Side-chain preferences of a minibinder against the Marinobacter SOS cell division inhibitor

The target is the SOS cell division inhibitor from Marinobacter, or possibly one domain of it: MANPENLLSDLDQLQDELALALDNQDWERLGQLNARVRPTVEPLMAELEQGRLDATLVRERLEALNRFVAEADAAAVKARDEAKASLKGVSQNRNAAKTYQNVSSNRQR

The starting design is a minibinder of 74 residues: MAKKKSKKKKKFSPYEIKVYLYLDVQYLSERFSAGSSEDAKELLEKKYKKAEEEYEKGDEDFSIEELMEFLKNQ

Co-folded model of the target and the binder:
Amino acid sequence: MANPENLLSDLDQLQDELALALDNQDWERLGQLNARVRPTVEPLMAELEQGRLDATLVRERLEALNRFVAEADAAAVKARDEAKASLKGVSQNRNAAKTYQNVSSNRQR
Amino acid sequence: MAKKKSKKKKKFSPYEIKVYLYLDVQYLSERFSAGSSEDAKELLEKKYKKAEEEYEKGDEDFSIEELMEFLKNQ
């Protein structure tokens, strides 16, 4: 199977599915999709090695995956922080001025 | 952290999912940069397997920054 267009399409579809699952906060689905990342990208690298694929096409998609990792990181931290707040159950007064600095995984800077 | 009986094998928490995703994407990015040397591929696989093992030994709050620092020391 040496069709770079199909391999690129498979990766593009995987990225769309990753984005949708993250948008829906579907962590179980994300875990399943996560297992497909290496098997989907590695054939593209093989085609690149054989000179049948423009390196720019692969680089752009790896960059998109890196952006997705950053988004998933922020979402995962937020989900964990919300779960911790829910577990407290009581209105523990955390004073908004300083208490929620760590709730935002998008730590300043 | 909750250690449900199945946490280790079946379902990953959101935090675990992002860590494994990070490790896979970083591995692929480094492999892309290194070209196609079999020696480089083997070294990178070993490097990232060690990083995964280090994460699994630590608490589940092991940060992406801590993984990056570990990877720099390989």

The site is a helical surface of the target, along which the binder lays its second helix. One end of that helix meets the target's Trp27 and Ala76, the middle crosses Val69 and Arg38, and the other end reaches a largely hydrophobic patch around Val58 and Leu62. All structures and binding changes described here come from a model that evaluates predicted interfaces, and none has been measured. Mutations are always in the binder, and each mutant is built on and compared with the best design so far.

The first mutant is Y15V+L21F+Q26S+F32W. Tyr15 rests on the target's Arg80, Leu21 on Asn34, Phe68 and Val69, and Phe32 on Leu48, Ala55, Val58, Arg59 and Leu62, while Gln26 grazes Asn66. The mutant ranks far lower and has no reliable placement. Enlarging two packed side chains may crowd the interface, but no single mutation can be blamed.

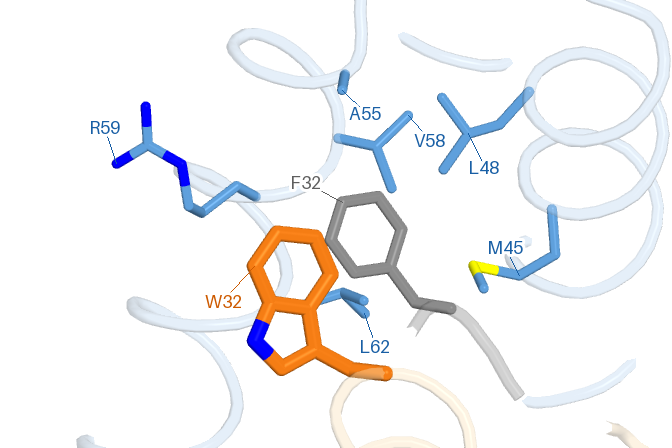
F32W beside the target's Met45, Leu48, Val58 and Leu62, with the old side chain in gray, the new one in orange and target residues in blue. These views use one predicted model apiece and draw its polar contacts as dashes; a bond that most other predictions lack is treated as absent in the text.

L21I+F32L changes the same two packed residues, and is predicted to weaken binding. Ile21 keeps leucine's partners. Leu32 gains the target's Met45 but loses Leu48 and Ala55, and the binder's Ser29 loses its hydrogen bond to Asn66. Leucine's shorter reach or isoleucine's branching near the backbone could each spoil the fit.

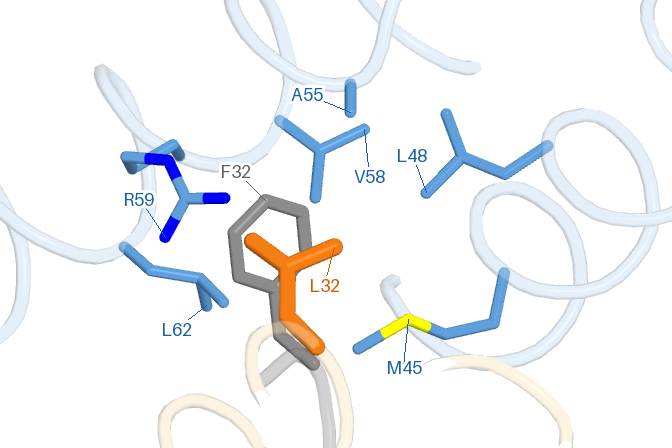
F32L with the target's Met45, Leu48, Ala55 and Leu62.

L21Y+Q26W puts aromatic rings in place of the leucine on the target's Phe68 and Val69 and the glutamine near Asn66. Predicted binding weakens sharply, and the model cannot settle on a pose. The combined bulk may be too much for the middle of the interface.

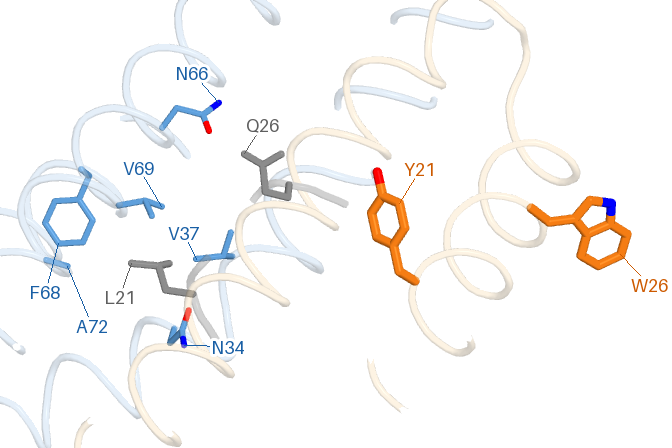
L21Y+Q26W laid onto the earlier design's pose, near the target's Asn34, Asn66, Phe68 and Val69.

In K4M+S29I, Lys4 has no steady contact and Ser29 hydrogen-bonds to the target's Asn66. This mutant ranks higher and becomes the best design so far. Ile29 packs against Asn66, Met4 stays off the target, and the binder's Asp61 gains a salt bridge to Lys84. Extending the helix's hydrophobic face probably outweighs the lost hydrogen bond, although the two mutations are not tested apart.

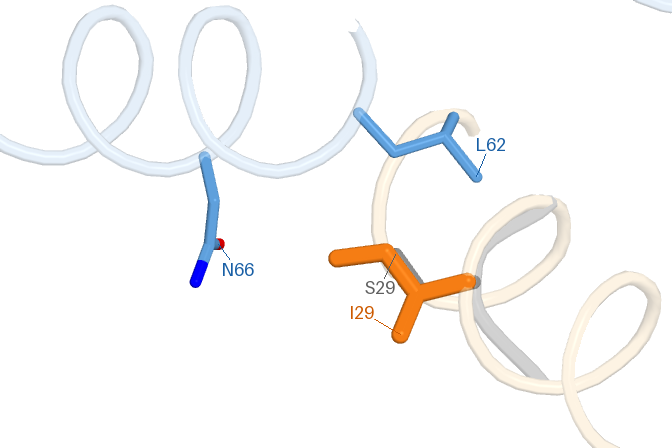
S29I next to the target's Leu62 and Asn66.

K18E+D24E+L28M+K41E alters two salt-bridging lysines, Lys18 at the target's Asp73 and Lys41 at Glu49. It also replaces Asp24, which lies on Arg38, and Leu28, which lies on Arg38, Val41 and Met45. The result ranks far lower, with no dependable pose. Both charge reversals would put an acid opposite an acid, so repulsion is a plausible contributor.

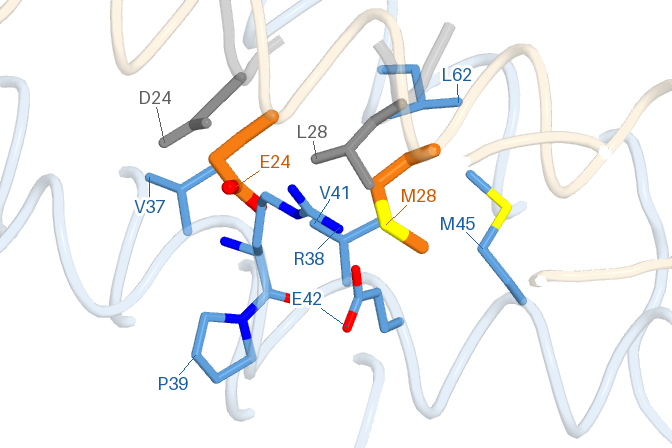
L28M+D24E laid onto the earlier design's pose, with the target's Arg38, Val41, Glu42 and Met45.

Next comes Y27H+F32M+D61E+I64N. Tyr27 packs against the target's Arg38, Phe32 fills the Leu62 patch, Asp61 meets Arg80 and Lys84, and Ile64 touches Asp73. The mutant is predicted to weaken binding greatly, and its position on the target is uncertain. Nonpolar surface may be lost in too many places at once.

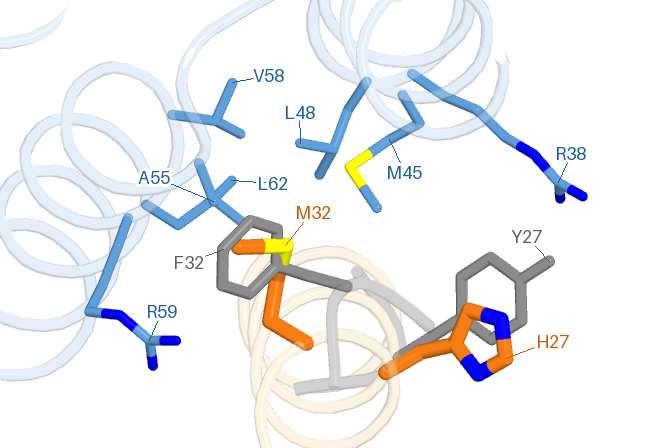
F32M+Y27H with the target's Arg38, Met45, Val58 and Leu62.

L21M+Y27R revisits the leucine on the target's Asn34, Phe68 and Val69 and the tyrosine on Arg38. It ranks far lower. The binder shifts, Met21 trades Val69 for Ala72, and Arg27 sits close to Arg38. Replacing a ring that can lie against arginine with another positive charge is a likely cost, and the altered packing may add to it.

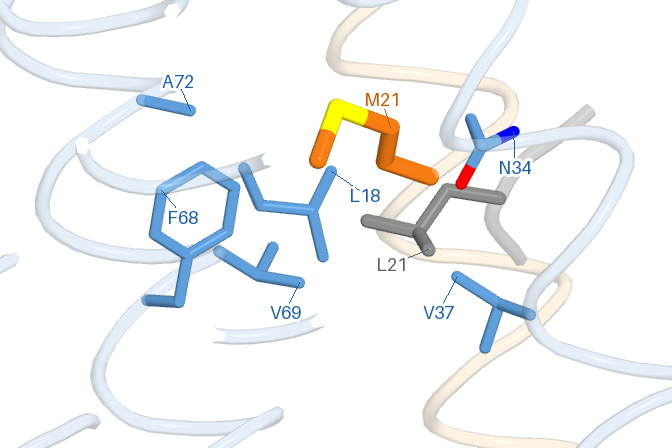
L21M among the target's Asn34, Phe68, Val69 and Ala72.

Y20S+S36K replaces a tyrosine without steady contact and a loop serine touching the target's Glu49. Predicted binding weakens. Ser20 gains a hydrogen bond to Asn34, and Lys36 touches Glu49 without forming a salt bridge. These contacts do not explain the decline; Tyr20 may support the binder's own fold.

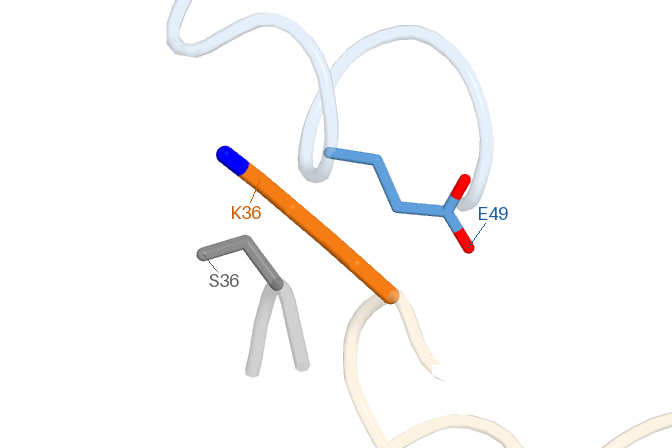
S36K beside the target's Glu49.

In K18M+L21Y, the outgoing lysine touches the target's Ala76 and pairs with Asp73, and the leucine lies on Asn34, Phe68 and Val69. The mutant ranks lower. Met18 packs on Val69, Ala72 and Asp73 without a salt bridge, while Tyr21 adds Val37 and Leu65 and hydrogen-bonds to the Leu65 backbone. Tyrosine can therefore be accommodated, but perhaps with strain that its extra contacts do not repay.

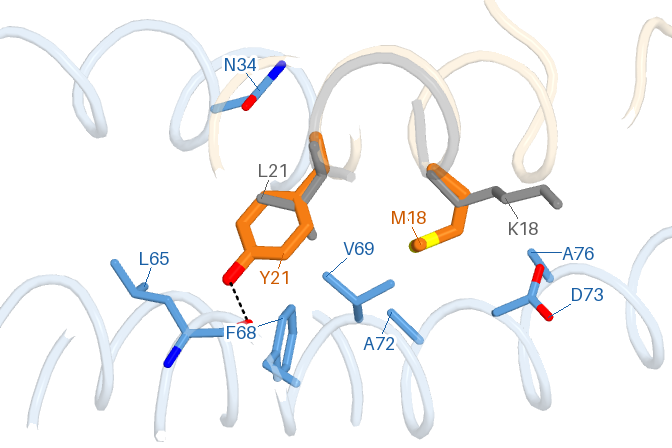
L21Y+K18M with the target's Asn34, Leu65, Phe68, Val69 and Asp73.

K8A+K18V removes a loop lysine with no steady contact, along with the lysine paired with the target's Asp73. It is predicted to strengthen binding, and both mutations are carried forward. Ala8 makes no steady contact, and Val18 packs on Ala72, Asp73 and Ala76. The binder's Tyr15 moves from Arg80 to Ala76 and Val77, and its Asp61 loses Lys84. A compact nonpolar residue may suit this alanine-lined surface, and the Asp73 salt bridge appears dispensable.

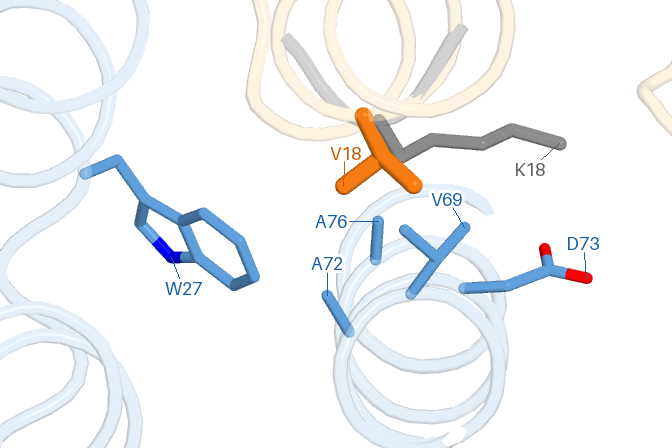
K18V with the target's Ala72, Asp73 and Ala76.

P14R+K41P exchanges the proline resting on the target's Trp27, Ala76 and Ala79, and a lysine that now has no steady contact. The mutant ranks lower. Arg14 retains only Trp27, and the binder's Tyr15 loses Ala76 and Val77. Arginine probably fits less snugly than the proline ring, while Pro41, still off the target, could distort the binder's third helix.

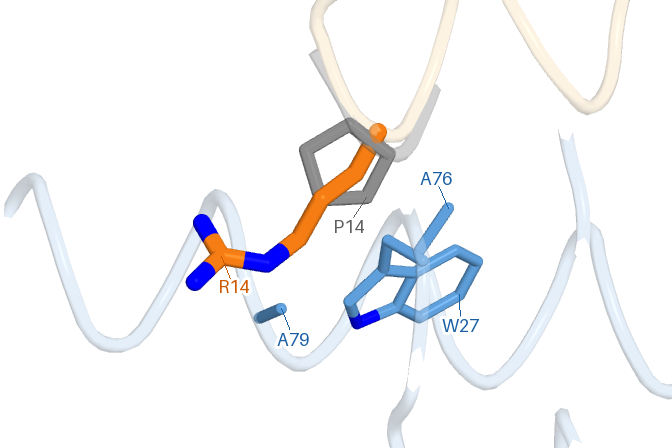
P14R near the target's Trp27, Ala76 and Ala79.

Q26S+I64K changes a glutamine that by now hydrogen-bonds to the target's Asn66 and an isoleucine touching Asp73. Binding is predicted to weaken. Lys64 forms a salt bridge with Asp73, but Ser26 makes no steady contact and the binder's Tyr15 again loses its packing. Serine seems too short to reach Asn66, and the new charge pair apparently does not compensate.

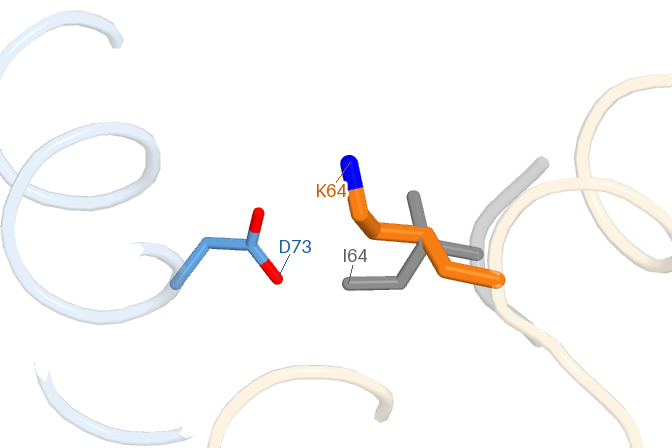
I64K at the target's Asp73, with the old binder laid onto the new pose.

M1D+F32L replaces the terminal methionine, which touches the target's Arg38, and the phenylalanine in the Leu62 patch. The ranking is essentially unchanged, so the best design so far stands. Asp1 has no steady contact. Leu32 loses Ala55 but holds Leu48 and adds Met45, while the binder's Leu28 and Ile29 close onto Leu62. Leucine thus seems tolerable here, and the earlier decline of L21I+F32L may reflect Ile21 or the absence of Ile29.

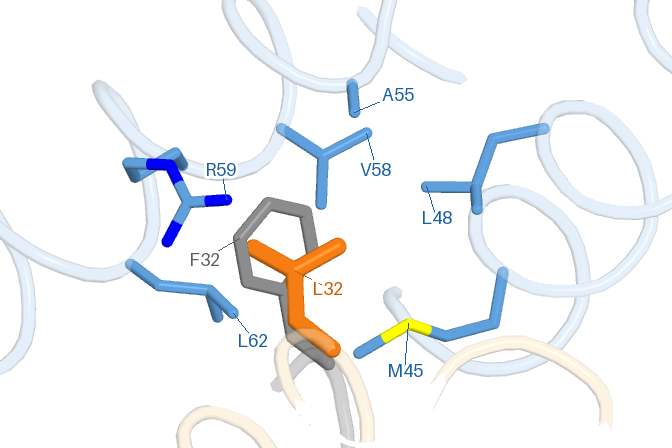
F32L with the target's Met45, Leu48, Val58 and Leu62.

K11N+Y27D changes a loop lysine without steady contact and the tyrosine on the target's Arg38. A large loss of binding is predicted. Asn11 has no steady contact either, whereas the binder's Asp27 and Asp24 both form salt bridges with Arg38, and its Leu28 loses Met45. Mutants with histidine, arginine and aspartate at position 27 have all fared badly, which suggests that tyrosine's broad ring matters more than charge, though each carries other mutations.

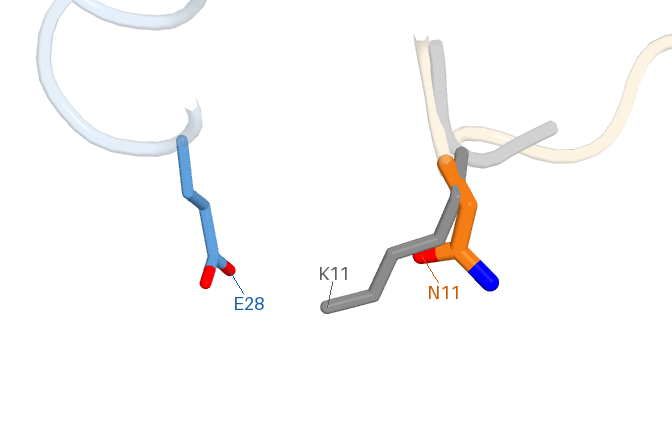
K11N with the target's Glu28.

In I17Y+L28Y, Ile17 starts on the target's Trp27, Leu30 and Gly31, and Leu28 on Arg38, Val41 and Met45. The mutant ranks lower. Tyr17 keeps a backbone hydrogen bond to Asn34 but loses Leu30. Tyr28 adds a hydrogen bond to Glu42, and salt bridges appear at the target's Arg38 and Glu49. The rings may fit less closely than the aliphatic side chains, despite these polar gains.

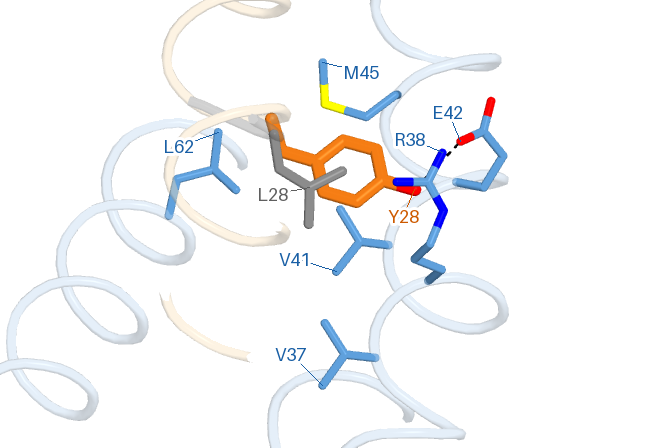
L28Y among the target's Arg38, Val41, Glu42 and Met45.

R31N+F32W alters the phenylalanine in the Leu62 patch and an arginine that pairs with the target's Glu42, packs on Met45 and lies near the like charge of Arg38. It ranks far lower. Asn31 has no steady contact. Trp32 keeps phenylalanine's partners, but the binder's Ile17 loses its hydrogen bond to Asn34 and its Leu28 loses Arg38. The larger ring may lever the helix out of place, consistent with the first mutant.

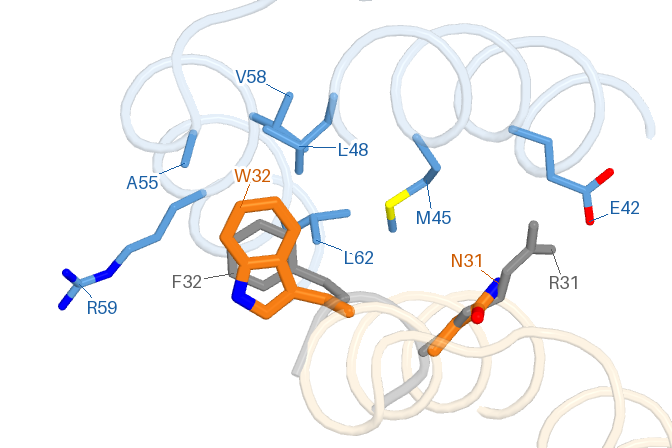
F32W+R31N with the target's Glu42, Met45, Val58 and Leu62.

Y15K+Y22F+R31L+F62L replaces Tyr15 on the target's Ala76 and Val77, Tyr22 on Val69, the same Arg31, and a loop phenylalanine without steady contact. The mutant is predicted to strengthen binding and is kept. Phe22 still packs on Val69, Lys15 only brushes Ala76, Leu31 only brushes Met45, and the binder's Leu62 stays off the target. The contacts do not clearly explain the gain. Relief of repulsion from Arg38 may help, but Asn31 also removes that charge, in a mutant that ranks far lower.

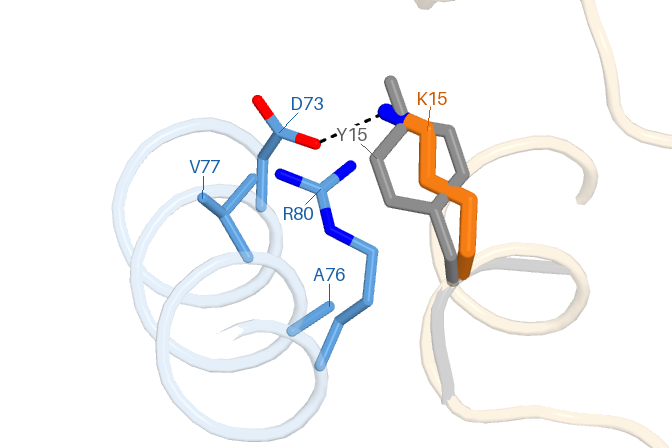
Y15K near the target's Asp73, Ala76, Val77 and Arg80.

This last mutant is the best design overall. It carries K4M+K8A+Y15K+K18V+Y22F+S29I+R31L+F62L, has a confidently predicted interface and ranks far higher than the start.

Its sequence is: MAKMKSKAKKKFSPKEIVVYLFLDVQYLIELFSAGSSEDAKELLEKKYKKAEEEYEKGDEDLSIEELMEFLKNQ

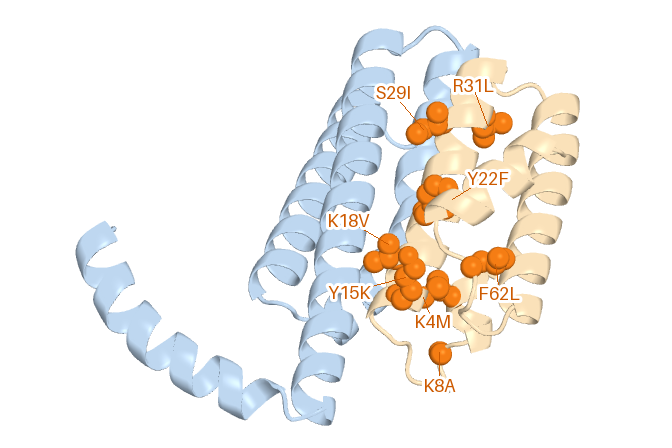
The whole final complex, with the target in pale blue, the binder in pale orange and side chains that differ from the start as orange spheres.

Against this target, the predictions favor a helix with a continuous, closely fitting hydrophobic face. The binder's Pro14 and Ile17 cover the target's Trp27, and compact Val18 lies by Ala72 and Asp73. Leu21, Phe22 and Val25 gather around Val69, Leu28 covers Val41 and Met45, and Ile29 adjoins Asn66. The Leu62 patch takes phenylalanine at position 32, or possibly leucine. Gln26 is best kept for its hydrogen bond to the target's Asn66, and Tyr27 for its packing on Arg38, which also pairs with the binder's Glu45.

The predictions disfavor replacing Leu21 or Tyr27, tyrosines at 17 and 28, tryptophan at 32, arginine at 14, and acids opposite the target's Asp73 and Glu49. These preferences are inferred from combined mutations, but a pattern recurs: new salt bridges and hydrogen bonds do not rescue a mutant whose packing is disturbed, and every mutant predicted to strengthen binding gives one up.